A minibinder and its variants against a RimI-like enzyme

The starting design was a helical minibinder of 63 residues that laid its second helix against the target, a ribosomal protein S18 acetylase RimI-like enzyme from Pseudomonadota. All structures and effects on binding described here were computed, and none has been tested by experiment.

Target sequence: MPAEIRPALLSDIPAVFRVRTSVRENHLSIEQLSQMGITKEAVAEMIAASSCAWVAVVDYQVVGFSMIDIDEASLFAAFVLPAFAGRGLGRQLVSAAEAELFRHHSEIWLETGRETRAAGFYRSLGWGNEQDIGHLDIRLTKRRS

Starting design: LEGLTVPELFAILDRSPEGRKVKQRFFNKVLQGRAGDTFEEFARNLRRAVAETLRNVARNRRQ

A model of the two together, with the target as the first chain:
């Protein structure tokens, strides 16, 4: 089934949390998210305020999402359910995020783990200019083409 | 600021535009799973950022 990539709606927020708590890499539970201030209300405020989030939908189910911070010029979330990995959904979610960020900025950034599958994924999408930022983390940037 | 919970610290940040930007930066790091090695480290960093934000807001109002 082909995937739909679209802007996130407020009605998608429960699914966004289900995806975030179902991934293996950088796993966080709903309790950990809540304890650290990540609530459905906070996500709702972000989505209501700007075009900051996208979802991947397969068979009427949200199976992935991405989120950006327009003011900071950053992509800070891109997650796909493990069962749907390897289908190009992450690429599509990141592509939508990049398009919106580049409407506002000529250079955008993200941070990820240096020796991770995510780092390789972002490099394959043209992210580069790697900077070591400590704690085995790196910053990658991308410029508008 | 010692003794305040993360939600209470975020509520303080929500009181100003400067604070909401700081809150967003912490939110972004938490959602990534990159907010620190321990909860105590995260909370300490957040308390420091809140204190700094309050000083900056107070300074701007005295101009």
């Amino acid at each position: 089934m082909p995937a739909e990539i679209r802007p996130a709606l407020l009605s998608d927020i429960p699914a966004v949390f289900r995806v975030r708590t179902s991934v293996r890499e950088n796993h966080l539970s709903i309790e950990q998210l809540s304890q650290m201030g990540i609530t459905k209300e906070a996500v709702a405020e972000m989505i209501a305020a700007s075009s900051c989030a996208w979802v991947a939908v397969v068979d009427y189910q949200v199976v992935g999402f991405s989120m950006i911070d327009i003011d900071e010029a950053s992509l800070f979330a891109a997650f796909v359910l493990p069962a749907f990995a390897g289908r190009g959904l992450g690429r599509q979610l990141v592509s939508a995020a990049e398009a919106e960020l580049f409407r506002h900025h000529s250079e955008i950034w993200l941070e990820t783990g240096r020796e991770t599958r995510a780092a390789g994924f972002y490099r394959s999408l043209g992210w580069g200019n790697e900077q070591d930022i400590g704690h085995l983390d790196i910053r990658l940037t991308k410029r508008r083409s | 600021l010692e003794g305040l919970t993360v939600p209470e610290l975020f509520a303080i940040l929500d009181r100003s535009p400067e604070g909401r930007k700081v809150k967003q930066r912490f939110f972004n790091k938490v959602l990534q799973g990159r907010a620190g090695d321990t909860f105590e480290e995260f909370a300490r960093n957040l308390r420091r950022a809140v204190a700094e934000t309050l000083r900056n807001v107070a300074r701007n109002r005295r101009q």

Along that helix, Phe27, Val30 and Leu31 covered a largely nonpolar target surface that included Met36, Ile38, Met46 and Phe76. The binder's Asn28 and the loop residue Arg34 met acidic groups, while its first and third helices gathered around target Met36. This design served as the first template, meaning the best design so far, on which each new one was built.

The first design combined N28L and Q32H. Binder Asn28 had hydrogen-bonded to target Asp69, and both it and Gln32 had rested on target Phe76. The pair was predicted to hurt binding severely. No reliable pose emerged, so the loss could not be traced to either change.

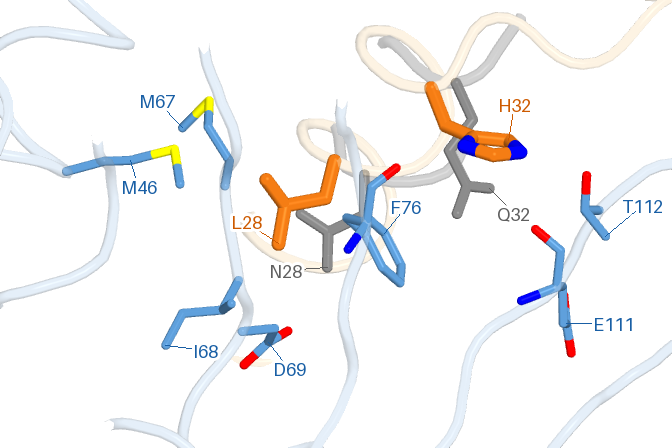
N28L and Q32H near target Asp69, Phe76 and Glu111, with old side chains in gray, new ones in orange and target residues in blue. These views use one predicted model apiece and draw its polar contacts as dashes; the text follows the consensus of the predictions, so the two can differ.

L31F enlarged a leucine that touched target Arg20 and Phe76. Against the template, predicted binding was about the same, and leucine stayed. The ring kept the backbone hydrogen bond to Arg20 and also reached target Ile38, Phe65, Met67 and Ala77, but the added packing brought no evident benefit.

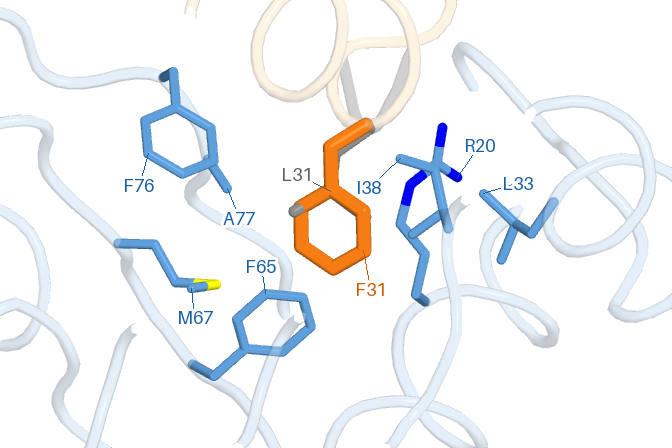
L31F among target Arg20, Ile38, Phe65, Met67 and Phe76.

V30S and G33W came together. Binder Val30 had lain against target Met36 and Ile38, while Gly33, in a loop, had only grazed target Arg20, Asn26 and Leu28. These changes undermined the modeled interaction. Ser30 hydrogen-bonded to the Met36 backbone and Trp33 met Leu28 and Met36, but binder Phe27 parted from target Phe76, and binder Phe42 from Met36. The lost packing may have outweighed the gains.

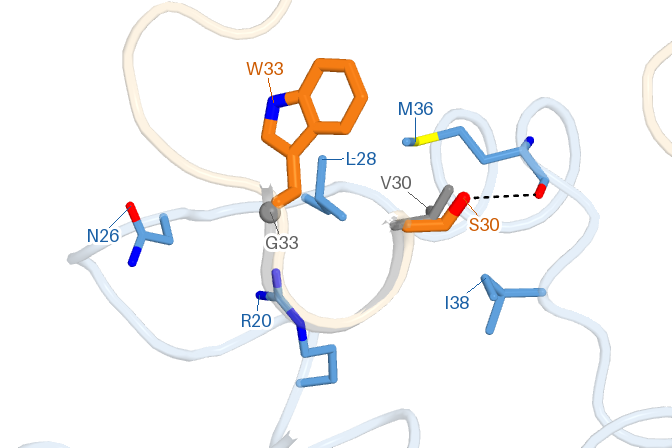
V30S and G33W beside target Leu28, Met36 and Ile38.

Q32F replaced the glutamine that lay on target Phe76. With this change, the binder was expected to bind far worse. It could not be placed with confidence, which hinted that a rigid ring was a poor substitute for the flexible, polar side chain.

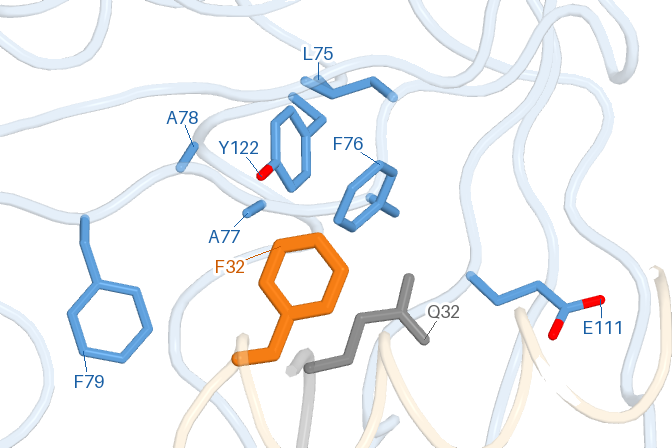
Q32F near target Phe76, Phe79 and Glu111.

R25N and L31G altered an arginine with no consistent target contact and the leucine lying on target Arg20 and Phe76. In the model, they appeared to impair binding greatly, and no dependable pose remained. Glycine removes packing and tends to loosen a helix, although its share of the loss was not isolated.

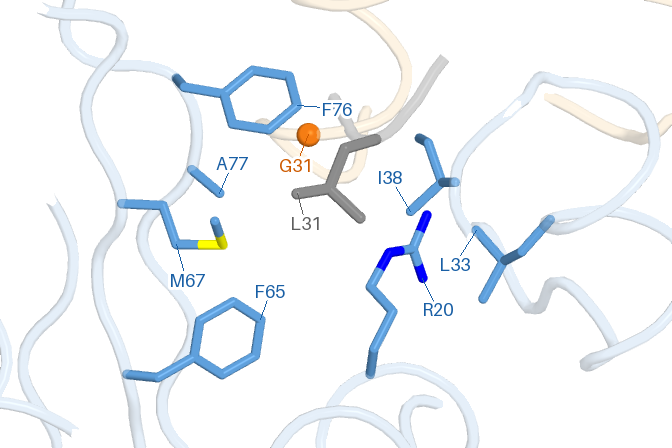
L31G among target Arg20, Ile38, Met67 and Phe76.

F39L, on the third helix, replaced a ring that touched target Gln35 and Met36. It made little difference to predicted binding and was not kept. Leucine reached the same residues, suggesting that this contact did not need an aromatic group.

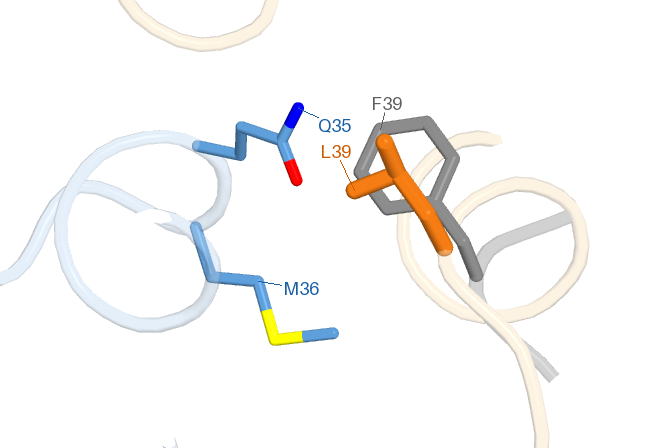
F39L beside target Gln35 and Met36.

K21R changed a lysine on the second helix that had no lasting contact with the target. Compared with the template, it was predicted to give a better binder, and this design became the new template. Arg21 formed salt bridges with target Asp69, Asp71 and Glu72. Its broad guanidinium group probably spanned the acidic cluster more readily than the lysine amine could.

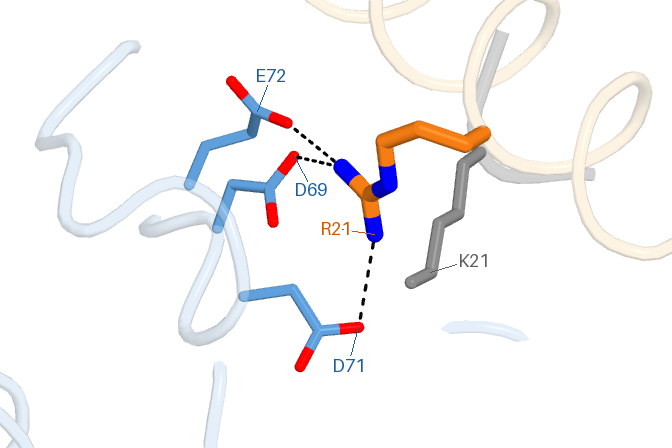
K21R with target Asp69, Asp71 and Glu72.

N28K put a positive charge in place of the amide bonded to target Asp69. Owing to this change, the computed interaction was badly weakened. Lys28 made salt bridges with target Asp69 and Glu72, but binder Arg25 lost the bridge to Glu72 that it had in this template, and binder Gln24 left target Met46. The new charge pairs seemed to come at the expense of neighboring contacts.

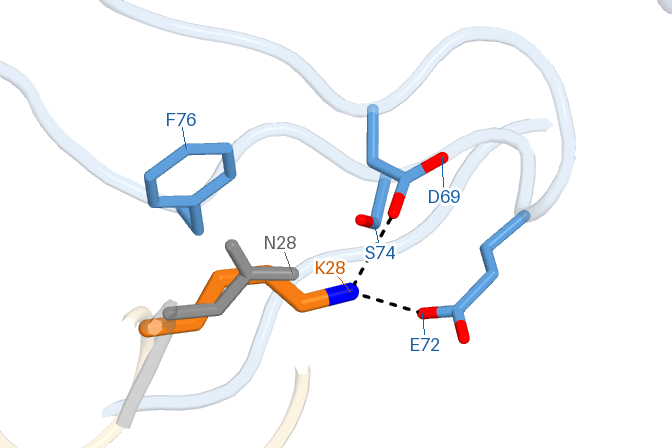
N28K with target Asp69, Glu72 and Phe76.

N28W placed a large ring at the same site, where asparagine had met target Asp69 and Phe76. So changed, the binder was expected to bind much more poorly. Trp28 spread over those residues and target Glu72, Ser74 and Trp109, and binder Gln24 gained a hydrogen bond to Asp69. However, the asparagine's own bond was gone, as was a salt bridge from binder Lys29 to target Glu111. Broader coverage apparently could not replace the original polar fit.

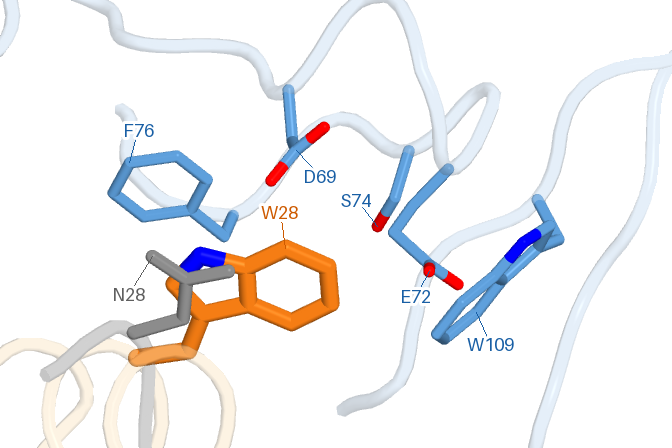
N28W with target Asp69, Glu72, Phe76 and Trp109.

S16T and F42Y changed a loop serine without a regular target partner and a phenylalanine resting on target Met36. Together they appeared to improve modeled binding, and both entered the template. Thr16 likewise found no partner, whereas Tyr42 kept the packing and added a hydrogen bond to the Met36 backbone. That bond was a plausible cause, though this design alone could not separate the changes.

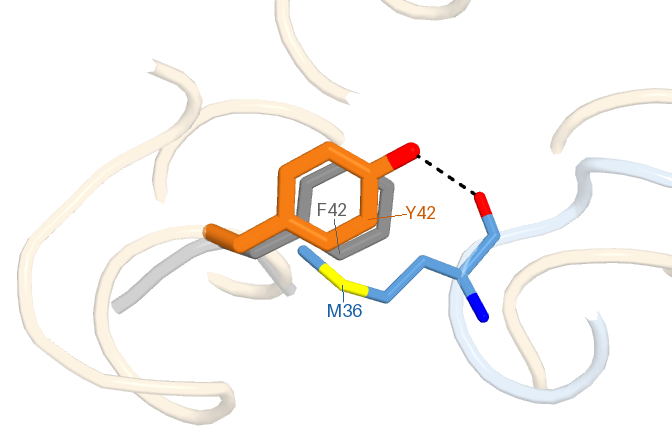
F42Y beside target Met36.

V30W and Y42V enlarged the valine on target Met36 and Ile38 and shrank the tyrosine bonded to Met36. The combination was predicted to do great harm to binding. No trustworthy pose was found, so the contacts offered no explanation, but bulk did not seem transferable between these sites.

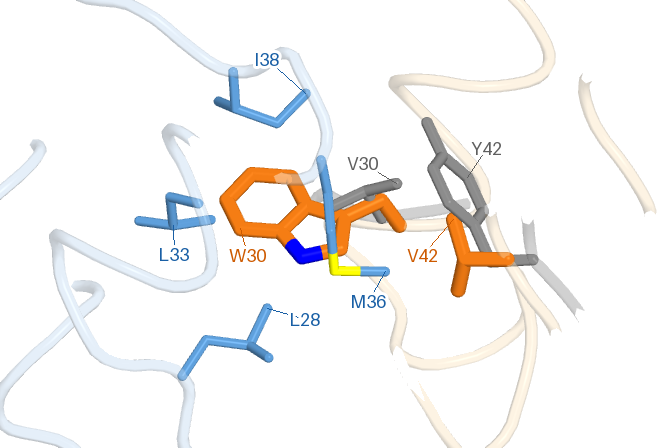
V30W and Y42V laid onto the template's pose, near target Leu28, Leu33, Met36 and Ile38.

N28R again replaced the asparagine that met target Asp69 and Phe76. Relative to the template, it was predicted to leave a far poorer binder. Arg28 paired with target Glu111 instead, while binder Arg21 lost its bridges to target Asp69 and Asp71, and binder Arg25 its bridge to target Glu72. The long side chain may have drawn the helix away from the acidic cluster.

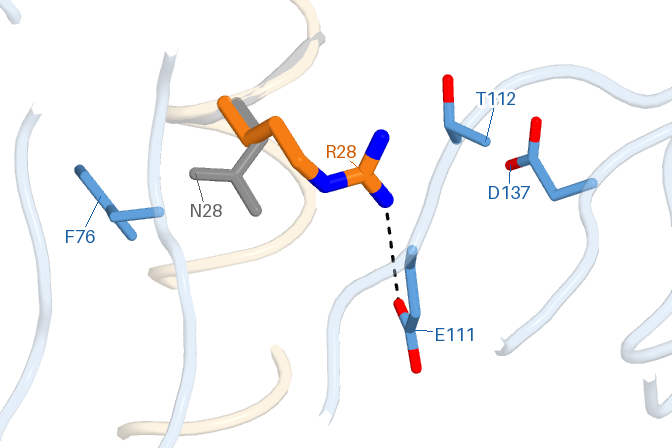
N28R near target Phe76, Glu111 and Asp137, with the template laid onto the new pose.

Q32V and R34Q replaced the glutamine on target Phe76 and an arginine that, in this template, bridged target Glu111 and Asp137. As a result, the modeled interaction was severely undermined, and the binder's placement became uncertain. Loss of the positive charge was one possible reason, but the valine could also have contributed.

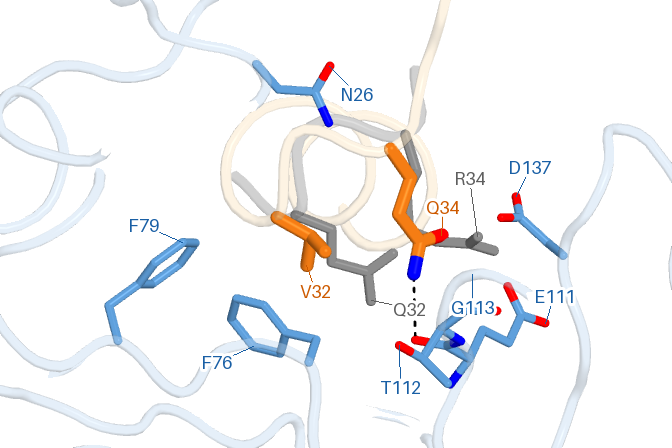
Q32V and R34Q near target Phe76, Glu111 and Asp137.

Y42F removed the hydroxyl bonded to the backbone of target Met36, leaving binder Thr16 in place. Without that group, the binder was expected to bind worse. Phe42 still lay on Met36, now joined by binder Phe10, but the hydrogen bond was absent. This single change supported a contribution from the hydroxyl in this template.

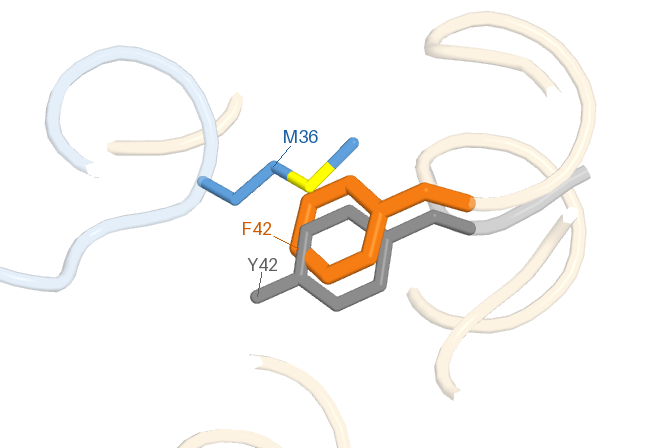
Y42F beside target Met36.

F27Y added a hydroxyl to the ring seated on target Ile38, Ala42, Met46 and Phe76. It appeared to improve computed binding and was carried into the template. Tyr27 exchanged Phe76 for target Gly37. Binder Leu31 gave up its packing on target Arg20 and gained Ile38 and Met46, while binder Gln32 hydrogen-bonded to the backbone of target Glu111. Since the tyrosine showed no hydrogen bond to the target, the benefit may have come from this resettling.

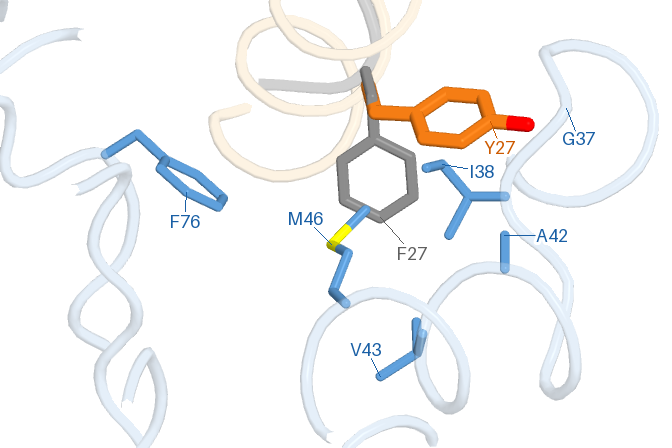
F27Y among target Gly37, Ile38, Ala42, Met46 and Phe76.

N28V exchanged the amide that met target Asp69 and Phe76 for a small, branched hydrocarbon. Its predicted cost to binding was large. Val28 kept the Phe76 contact but could not form the hydrogen bond, and binder Arg21 lost its bridges to target Asp69 and Asp71. Taken with the other replacements here, this suggested that asparagine's short, polar side chain helped position the helix.

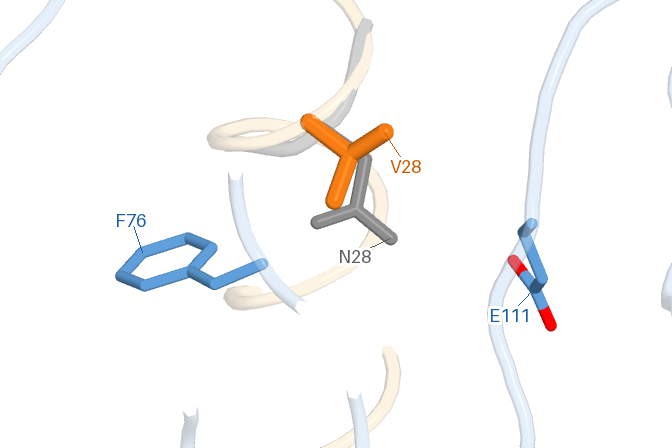
N28V near target Phe76 and Glu111, with the template laid onto the new pose.

Y42F was then made in the template carrying Tyr27, again removing the hydroxyl bonded to target Met36. Against this template, predicted binding was essentially unchanged, and tyrosine was retained. Phe42 kept the packing and lost the bond, as before. The contacts did not explain the different outcome, though the bond's value may have depended on the rest of the interface.

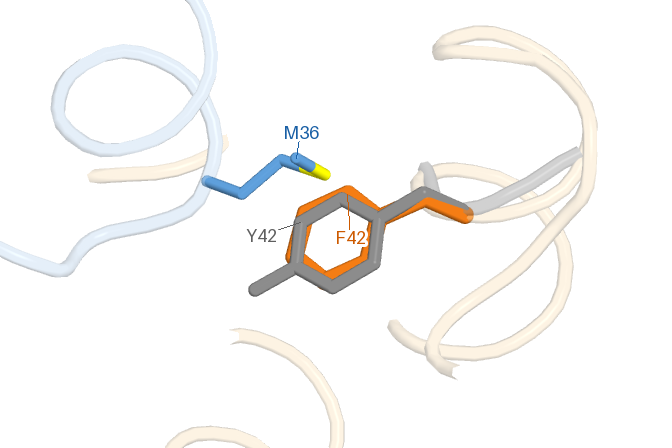
Y42F beside target Met36.

F10Y and R34V changed a ring on the first helix that touched target Gly37 and the arginine that lay on target Thr112 and bridged Asp137. Through these changes, the predicted interaction was greatly weakened. Tyr10 hydrogen-bonded to the backbone of target Met36, while Val34 touched Asp137 without a charge to offer it. The missing salt bridge was a likely cause, although neither change was tried alone.

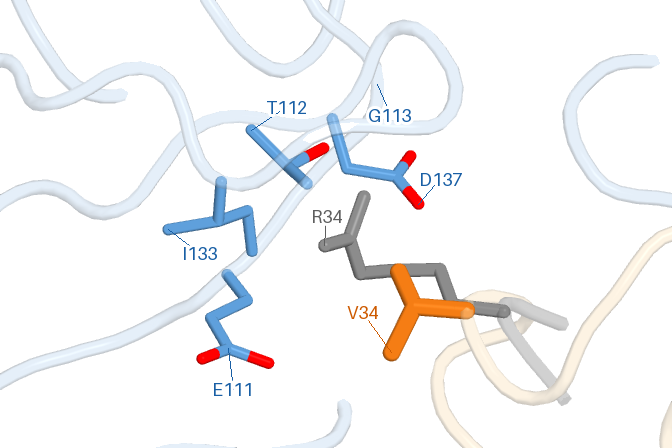
R34V near target Glu111, Thr112 and Asp137.

The best design overall carried S16T, K21R, F27Y and F42Y. It was predicted to bind far better than the starting design, and its interface was modeled with confidence.

Final design: LEGLTVPELFAILDRTPEGRRVKQRFYNKVLQGRAGDTFEEYARNLRRAVAETLRNVARNRRQ

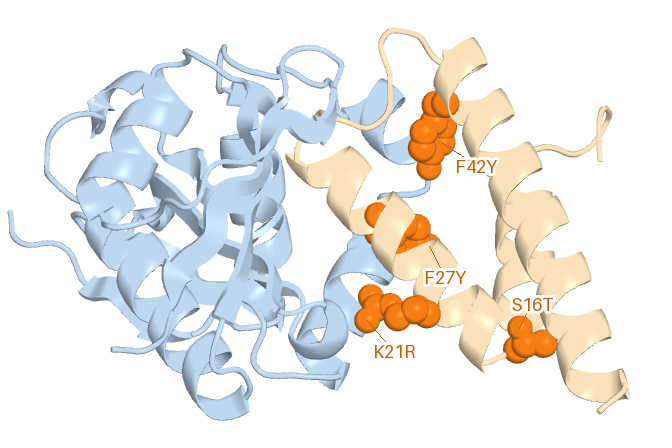
The final complex, with the target in pale blue, the binder in pale orange and the side chains changed by S16T, K21R, F27Y and F42Y as orange spheres.

For this target, the predictions favored a binder whose second helix combined nonpolar packing with well-placed polar groups. Binder Tyr27, Val30 and Leu31 covered the surface around target Met36, Ile38, Met46 and Phe76, while binder Arg21 and Arg25 engaged the acidic cluster of target Asp69, Asp71 and Glu72. The clearest preference was for asparagine at binder position 28, where basic, aromatic and aliphatic replacements all fared far worse.

The predictions also favored keeping binder Gln32 and, on evidence from paired changes only, Val30 and Arg34, the latter opposite target Asp137. Position 31 tolerated phenylalanine, position 39 tolerated leucine, and at position 42 tyrosine matched or surpassed phenylalanine. They argued against phenylalanine at position 32, and against adding bulk or charge that disrupted the binder's existing bonds to the target's acidic groups.